# Designing an antibody Fv against the exosome subunit CSL4

The target was the exosome complex component CSL4 homolog (exos-1) of Caenorhabditis elegans: MLAETLVAPGDKVLDAIGEYRMGKGLYEANRRIFASVAGFVNVYGFRDKSDNLVQVIEVRRSEDQLDNELLPFHGAIVTAKVMAVGLRFAKCDIISIGDKVYKKRFSALLPKKKLRPLEPELSEPFKNFVRPNDYILAKVCEDAEIKDKFVLSIAEDELGVVLCRGRFGEPMQKVDWNTVVSTRTGKTEPRKMAKVPQKCTLPTQSVA

The starting binder was an antibody Fv, with heavy and light variable domains: VH: EVQLVQSGAEVKKPGESLKISCKASGYSFTSYWIGWVRQMPGKGLEWMGIIYPGDSDTNYAGKFKDQVTISADKSISTAYLQWSSLKASDTAMYYCARFYDYDYGYFDLWGQGTLVTVSS VL: DIQMTQSPSSLSASVGDRVTITCRASQSISSYLNWYQQKPGKAPKLLIYAASSLQSGVPSRFSGSGSGTDFTFTISSLQPEDIATYYCQQHYDFPYTFGQGTKVEIK

Structure prediction before any mutation:
Amino acid sequence: MLAETLVAPGDKVLDAIGEYRMGKGLYEANRRIFASVAGFVNVYGFRDKSDNLVQVIEVRRSEDQLDNELLPFHGAIVTAKVMAVGLRFAKCDIISIGDKVYKKRFSALLPKKKLRPLEPELSEPFKNFVRPNDYILAKVCEDAEIKDKFVLSIAEDELGVVLCRGRFGEPMQKVDWNTVVSTRTGKTEPRKMAKVPQKCTLPTQSVA
Amino acid sequence: EVQLVQSGAEVKKPGESLKISCKASGYSFTSYWIGWVRQMPGKGLEWMGIIYPGDSDTNYAGKFKDQVTISADKSISTAYLQWSSLKASDTAMYYCARFYDYDYGYFDLWGQGTLVTVSS
Amino acid sequence: DIQMTQSPSSLSASVGDRVTITCRASQSISSYLNWYQQKPGKAPKLLIYAASSLQSGVPSRFSGSGSGTDFTFTISSLQPEDIATYYCQQHYDFPYTFGQGTKVEIK
Repeated sequence: MLAETLVAPGDKVLDAIGEYRMGKGLYEANRRIFASVAGFVNVYGFRDKSDNLVQVIEVRRSEDQLDNELLPFHGAIVTAKVMAVGLRFAKCDIISIGDKVYKKRFSALLPKKKLRPLEPELSEPFKNFVRPNDYILAKVCEDAEIKDKFVLSIAEDELGVVLCRGRFGEPMQKVDWNTVVSTRTGKTEPRKMAKVPQKCTLPTQSVA
Repeated sequence: EVQLVQSGAEVKKPGESLKISCKASGYSFTSYWIGWVRQMPGKGLEWMGIIYPGDSDTNYAGKFKDQVTISADKSISTAYLQWSSLKASDTAMYYCARFYDYDYGYFDLWGQGTLVTVSS
Repeated sequence: DIQMTQSPSSLSASVGDRVTITCRASQSISSYLNWYQQKPGKAPKLLIYAASSLQSGVPSRFSGSGSGTDFTFTISSLQPEDIATYYCQQHYDFPYTFGQGTKVEIK
């Protein structure tokens, strides 16, 4: 469920759209982004005409959750929530495929070896990449040894964290591809952020 | 029999090096993490770090990073905890333990402990 | 790091008493909490994992409950062999910190 960020009409969702494409349930006023309906904030991946993976931010009503009979399949781009971070795997729940939110959660594993492309040994701790309660864009993949759970990868540059909260539940803002900052404390944390294909960098603050 | 057997007690002086061992038997050594837990005299348990002997993937708690070295020799099913220069504050009981980390993480098998005493 | 705070730090109870120990996490850890028993002079022993799942071979008088930030460990009828220090440990996020321990004694 994407319900951890529940908003009402008129609530501010973002100070600026940044690298997101605006989806449904949102409107812009005074260069800020507000909810137009009551619902839950969601971010999903969308392939544009040039085959670039763009990040779409939306507000979904609870009644807009549809039973998607299509199971997560190999190669699918999904939105998943990181539930816990183990030493070799992060436990995740698959929430949606594209703009279709599942009524059920599907358990998945994110192996440490699937955090970066083609590296046989990662020396960095798992926490530099993802944390519990992060929302990620991930690709469903196969693993010969894991048959009873879905396996995810964020190894591609365009995959990774798209929404996250800090230690106090506060929203975090992207600084660059490997760093977020707390809106509350100003302290930074490492993350593997999903890159936008055209621009890899810093959202310039809002109004200008 | 499934067990972890640690090396014997050590009495050392500040500045000396030390390497203590944890030998596994009765299970596949390369398929489970081995962790190290410190217990200072009269104090609680502290997670130090952990190694996956199959590929030597090693993770340290921050206060122990660069203070100790965790290693393993899979040819003899043995994990190690090593100091290059001991301090009096390193006086403690040190446990090795097998860590299961598939669905849930927990220490399900413990060594008997190695008492390290560092005194001038 | 996630801090785990146990309460009380020690307690004394009679054989047959119901004993309750609490563990509070500094942030939500869902149900990723373990309970260990350490008898004097011995290595710790896993009793409960995933907040409420009893490890094989552990007597049924031990139980656990809770999720989020507040967890409870219960001995339904204290036995003489239950004299020990009890520790919680979170497995939600690295590093997997322990609580400070609760010493249980018989009156």

Binder residues carry the prefix H: or L:, target residues have none, and numbering is sequential along each chain. Structures and binding effects alike were model predictions, and experiments might disagree.

The site centered on the target's Met83 to Asp93, where two strands flanked a loop of Gly86, Leu87 and Arg88. It mixed nonpolar side chains, including Ala84, Phe89 and Pro132, with charged ones, including Lys91, Lys112, Glu145, Asp148 and Lys149.

## The third CDR loops and the target's Leu87 loop

The starting design, the first baseline, could not be placed reliably on the target, so its residues had no assignable contacts. The first variant combined H:Trp33Met, H:Tyr102Arg and L:Asp93Tyr. It was predicted to bind just as poorly and was dropped, still without a dependable pose to interpret.

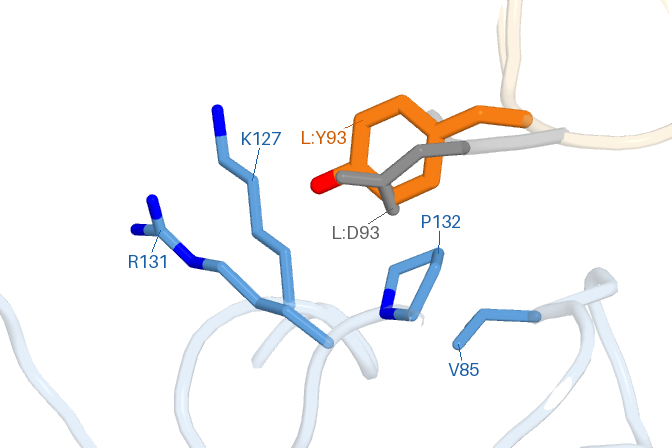
L:Asp93Tyr is shown with Val85, Lys127, Arg131 and Pro132, with the old side chain gray, the new one orange and target residues blue. The close-ups each come from a single predicted structure, whose polar contacts are dashed; some don't hold up in repeat predictions, and the text doesn't count them.

Working from the same unplaced baseline, the next variant carried H:Tyr102Asp, H:Asp103Tyr, L:His91Tyr and L:Phe94Thr. The set was computed to be favorable and became the baseline. H:Asp102 lay against Gly86 and Leu87 and hydrogen-bonded to the backbone of Leu87 and Arg88, while H:Tyr103 covered Ala84, Gly86 and Lys91. The light-chain replacements made little or no contact. A carboxylate suits a loop's exposed backbone amides, so the CDR-H3 swap plausibly anchored the pose, although no mutation was tested alone.

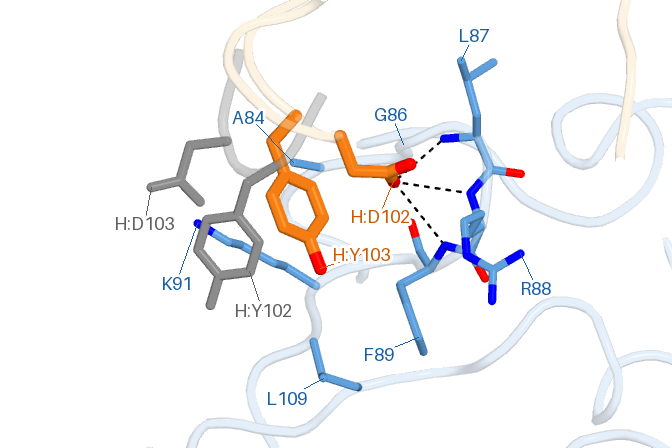
H:Tyr102Asp and H:Asp103Tyr are overlaid beside Ala84, Gly86, Leu87, Arg88 and Lys91.

H:Tyr52Trp, H:Phe99Trp and H:Tyr103Gln replaced rings that had rested, respectively, on Arg88, on Leu87, and across Ala84, Gly86 and Lys91. This variant was predicted to bind far worse and was discarded. No reliable pose remained. The larger rings may have crowded the loop, or glutamine may have lacked the tyrosine's broad packing surface.

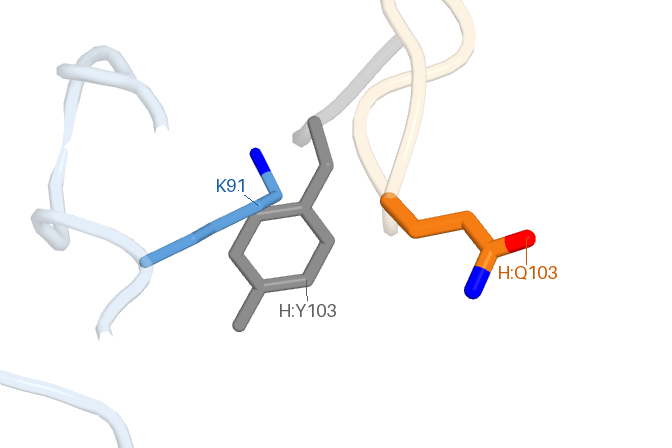
H:Tyr103Gln is overlaid next to Lys91.

Next came H:Asp102Asn, L:Tyr91Glu and L:Tyr92Trp. The aspartate had held the loop backbone, L:Tyr91 had no lasting partner, and L:Tyr92 had grazed Pro132. Predicted binding was about the same, so the baseline stayed. The pose was different, however: H:Asn102 hydrogen-bonded to Arg88, Glu119 and the Pro120 backbone, L:Glu91 formed a salt bridge with Arg88, and L:Trp92 met Phe89, Leu109 and Ile146. One arrangement had apparently been traded for a comparable one.

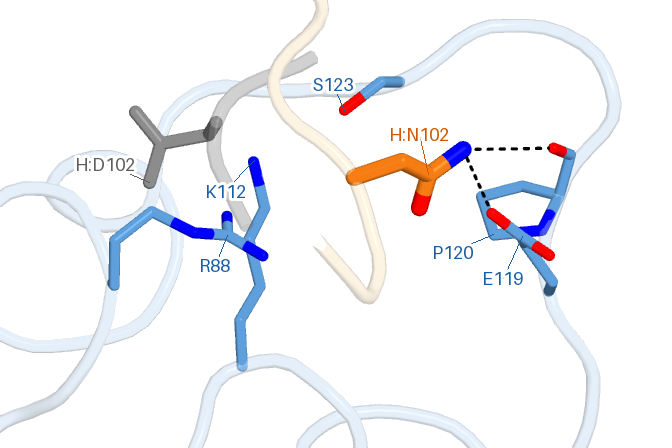
H:Asp102Asn is overlaid among Arg88, Glu119, Pro120 and Ser123.

H:Asp102Tyr changed the same backbone-binding residue, accompanied by L:Gln27Asp at a marginal contact with Arg167 and L:Tyr96Met at a contact with Leu87. Together they were expected to hurt greatly and were not kept. The binder could no longer be placed with confidence, perhaps because both hydrogen bonding and ring packing at the loop had been disturbed.

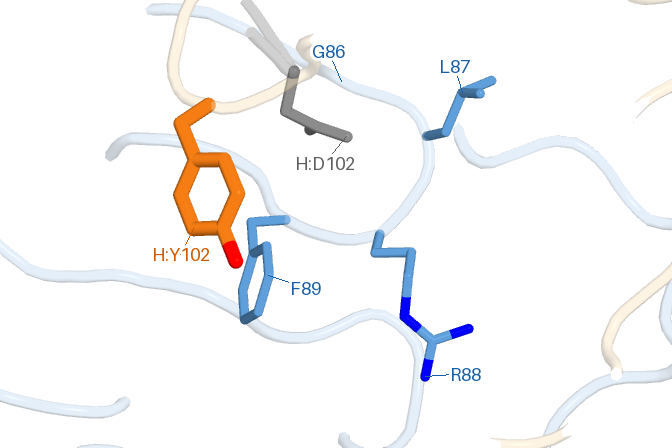
H:Asp102Tyr appears with Gly86, Leu87, Arg88 and Phe89.

Another variant joined H:Asp102Leu, again at the loop backbone, to H:Asp57Asn, where the aspartate had brushed Arg88, and L:Tyr91Glu, where the ring had been unengaged. It was computed to be strongly unfavorable, leaving the baseline in place. Its pose was uncertain. Leucine's side chain cannot hydrogen-bond, and a preference for a small polar residue at H:102 would fit all the substitutions tried there.

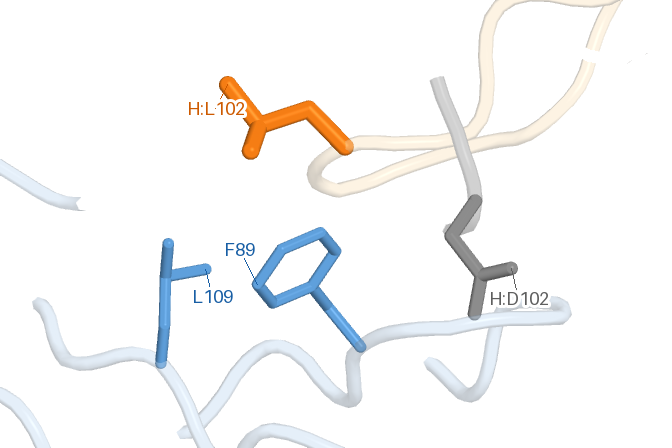
H:Asp102Leu is overlaid near the target's Phe89 and Leu109.

## Around the target's Lys91

H:Asp102Asn and L:Tyr91Glu were then combined with H:Gly105Ser. Of the old residues, only the aspartate had steady contacts, at the Leu87 loop. The computed effect was roughly neutral, and the variant was set aside. In a shifted pose, H:Asn102 and H:Tyr103 made backbone hydrogen bonds to Lys91, and L:Tyr32 leaned on it, but H:Ser105 and L:Glu91 scarcely reached it. These gains may only have offset the lost loop contacts.

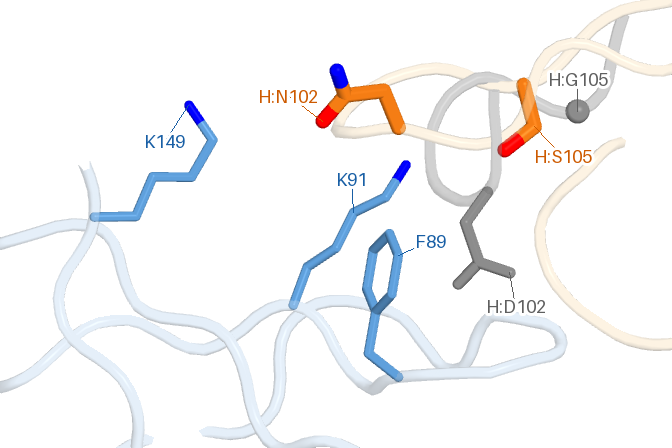
H:Asp102Asn and H:Gly105Ser are overlaid with Phe89, Lys91 and Lys149.

The following variant repeated H:Asp102Asn, H:Gly105Ser and L:Tyr91Glu and added L:Ser28Asp and L:Thr94Tyr. L:Ser28 had no steady partner, and L:Thr94 had skimmed Leu87 and Lys127. It was predicted to bind better, and all five mutations entered the baseline.

The pose shifted, and Lys91 now had a salt bridge with L:Glu91, a hydrogen bond with H:Ser105 and a backbone hydrogen bond with H:Asn102. Such oxygen-rich surroundings suit a lysine. H:Tyr103 also bonded to the target's Asp93, and L:Tyr94 settled on Leu87, while L:Asp28 stayed free. Comparison with the preceding variant pointed to one or both added mutations, which may have helped seat the Lys91 network.

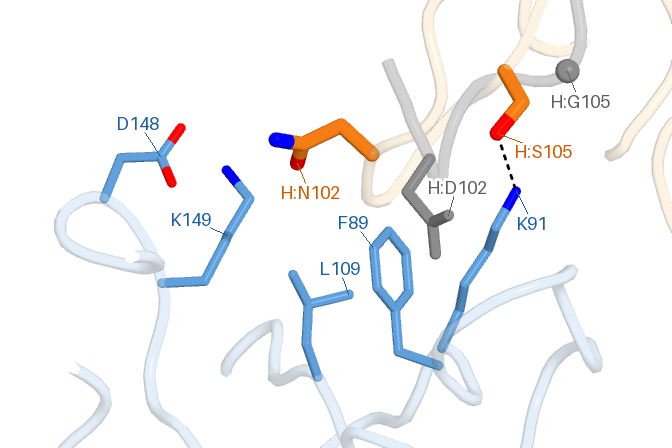
H:Asp102Asn and H:Gly105Ser are overlaid with Phe89, Lys91, Asp148 and Lys149.

## CDR-H2 and the target's Arg88

H:Tyr52Glu, H:Asp57Ile, H:Tyr103Glu and L:Tyr94Val came together. H:Tyr52 had lain against Arg88, H:Asp57 had paired with its charge and touched Leu122, H:Tyr103 had spanned Lys91, Asp93, Ser107 and Lys149, and L:Tyr94 had covered Leu87. Predicted binding was far worse, and the variant was rejected. No trustworthy pose emerged. Acids near a basic surface apparently could not make up for losing aromatic packing and an existing salt bridge.

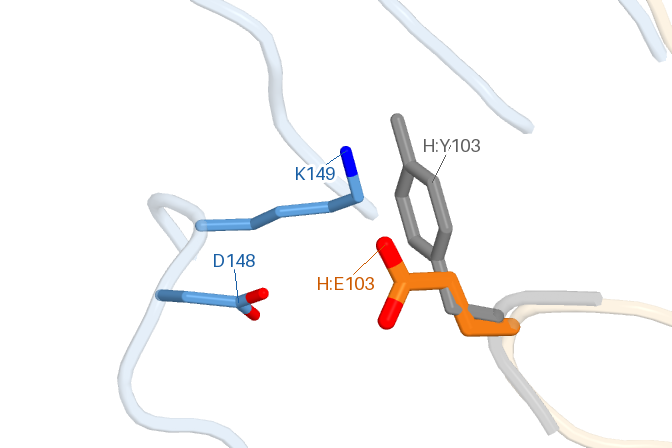
H:Tyr103Glu is overlaid beside Asp148 and Lys149.

H:Asp55Tyr, H:Asp101Phe, H:Ser105Tyr and L:Ser30Tyr all introduced rings. In that order, the old residues had formed a salt bridge with Arg88, rested on Phe89, hydrogen-bonded to Lys91 and grazed Met83. The combination was expected to hurt severely and was abandoned. Its placement was unreliable, possibly because bulky rings disrupted compact polar contacts with Arg88 and Lys91.

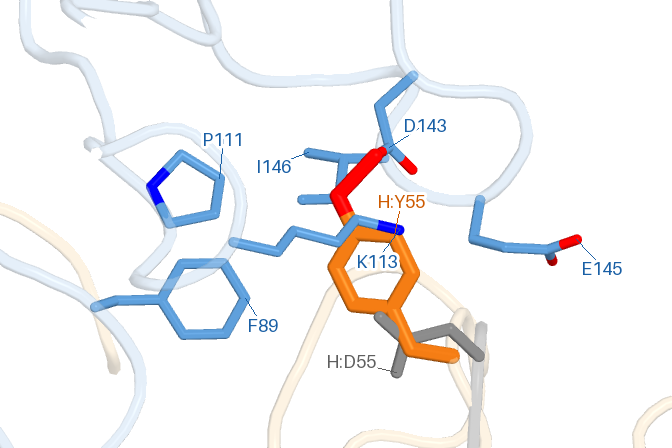
H:Asp55Tyr is overlaid among Phe89, Pro111, Lys113, Glu145 and Ile146.

The next set comprised H:Asp55Glu, H:Asp57Glu, H:Leu109Tyr, L:Asp93Glu and L:Tyr94Thr. Both heavy-chain aspartates had paired with Arg88, H:Leu109 had no steady contact, L:Asp93 had brushed Val85, and L:Tyr94 had sat on Leu87. This variant was computed to be strongly favorable and became the baseline.

H:Glu55 and H:Glu57 kept the salt bridges, H:Tyr109 and L:Glu93 had no lasting partners, and L:Thr94 only skimmed Leu87. Glutamate's extra methylene may have allowed better geometry around Arg88, but the contacts did not explain so large a gain. Tyrosine at L:94 was evidently dispensable in this setting.

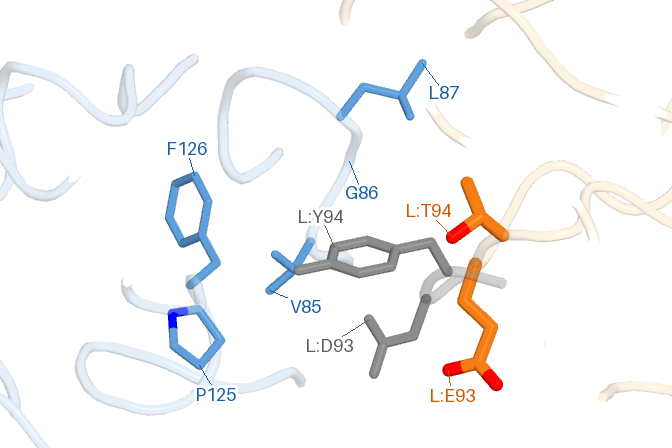
L:Tyr94Thr and L:Asp93Glu appear with Val85, Gly86, Leu87, Pro125 and Phe126.

## The flanks at Glu145, Phe89 and Met83

H:Gly54Arg, made alone, put a long basic side chain where glycine had made no steady contact. Predicted binding hardly moved, and the baseline was retained. The arginine did form a salt bridge with Glu145, but the costs of shedding water and ordering a flexible side chain may have canceled its benefit.

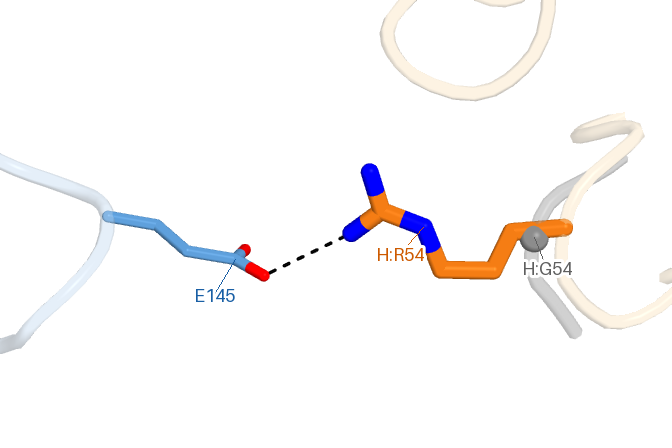
H:Gly54Arg is shown with Glu145.

H:Asp101Glu lengthened the acid lying on Phe89, while L:Tyr32Phe removed the hydroxyl from a ring lying on Met83, Ala84 and Lys91. The pair was expected neither to help nor to hurt appreciably and was not adopted. H:Glu101 hydrogen-bonded to the backbone of Leu87 and Arg88 and packed against both and Phe89, and L:Phe32 kept the ring's contacts. H:Tyr52 gained a hydrogen bond to Arg88, but H:Glu57 lost its salt bridge there and H:Asn102 its backbone bond to Lys91, suggesting an even trade.

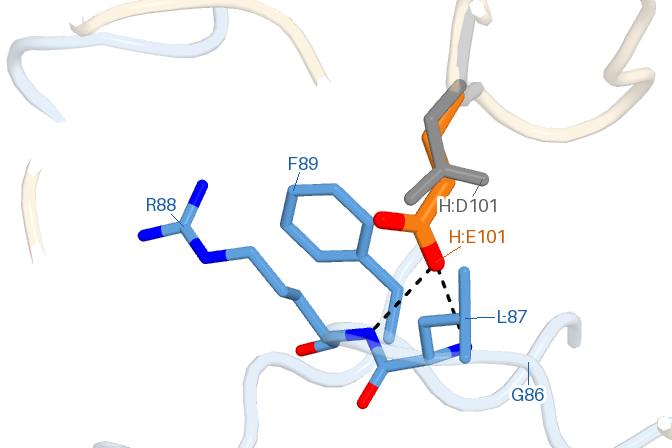
H:Asp101Glu appears beside Gly86, Leu87, Arg88 and Phe89.

H:Gly54Arg and H:Asp101Glu were then paired, replacing the uninvolved glycine and the aspartate on Phe89. The variant was predicted to bind slightly better and became the baseline. H:Arg54 again reached Glu145, and H:Glu101 again held the loop backbone. H:Asn102 still lost its bond to Lys91, but the H:Glu57 salt bridge survived. Small benefits may have added up, since neither mutation had improved the prediction in its earlier setting.

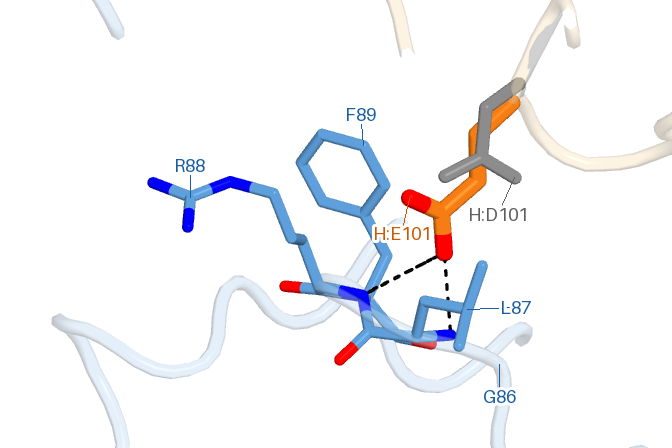
H:Asp101Glu is drawn against the target segment from Gly86 to Phe89.

L:Tyr32Phe was then made alone, at the ring covering Met83, Ala84 and Lys91. It was computed to be essentially neutral, so tyrosine stayed. Phenylalanine touched the same residues, implying that the hydroxyl contributed little.

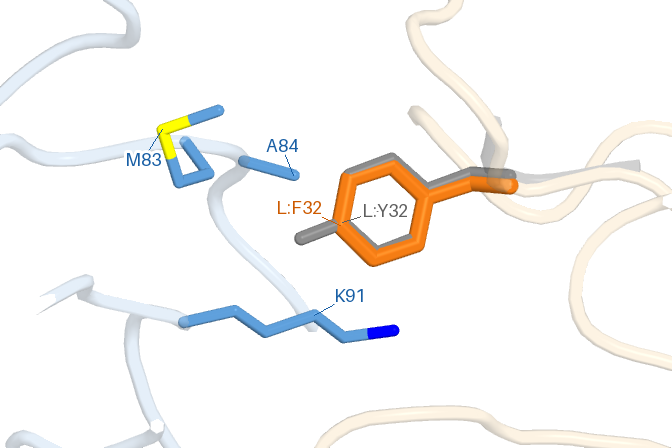
L:Tyr32Phe is shown with Met83, Ala84 and Lys91.

## The interface as a whole

The best design was the baseline that gained H:Gly54Arg and H:Asp101Glu. It had a confidently modelled interface and was predicted to bind far better than the start.

Its sequence was: VH: EVQLVQSGAEVKKPGESLKISCKASGYSFTSYWIGWVRQMPGKGLEWMGIIYPRESETNYAGKFKDQVTISADKSISTAYLQWSSLKASDTAMYYCARFYENYYSYFDYWGQGTLVTVSS VL: DIQMTQSPSSLSASVGDRVTITCRASQDISSYLNWYQQKPGKAPKLLIYAASSLQSGVPSRFSGSGSGTDFTFTISSLQPEDIATYYCQQEYETPYTFGQGTKVEIK

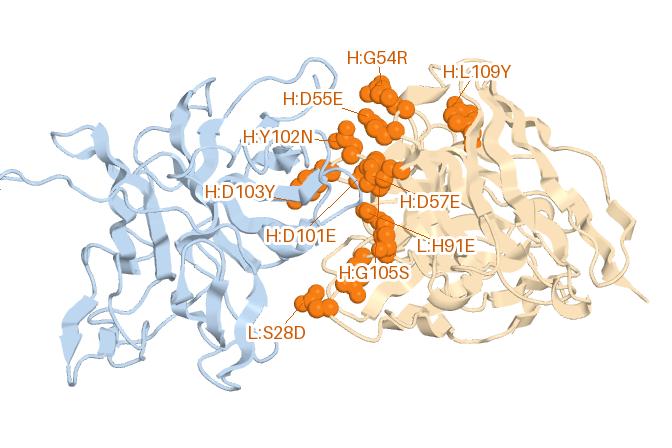
The whole final complex is shown with the target pale blue, the binder pale orange and side chains that differ from the start as orange spheres.

The predictions favored a largely aromatic enclosure for Leu87, including H:Trp33, H:Ile50, H:Phe99 and L:Tyr96, with a carboxylate bonded to the loop backbone, ultimately from H:Glu101. They also favored well-placed acids at the target's basic residues: H:Glu55 and H:Glu57 at Arg88, the latter also reaching Lys112, and L:Glu91 at Lys91, supported by the small hydroxyl side chain of H:Ser105. Rings lay along those basic residues, H:Tyr52 on Arg88, and H:Tyr103 and either tyrosine or phenylalanine at L:32 on Lys91. A small polar residue suited H:102, where asparagine finally bonded to Asp148, while arginine at H:54 offered at most a slight gain.

The predictions disfavored variants that removed the H:Tyr103 ring, put leucine or tyrosine at H:102, or replaced the polar partners of Arg88 and Lys91 with bulky, less polar residues. Those changes always came in groups, so the warnings applied more firmly to the combinations than to any single mutation.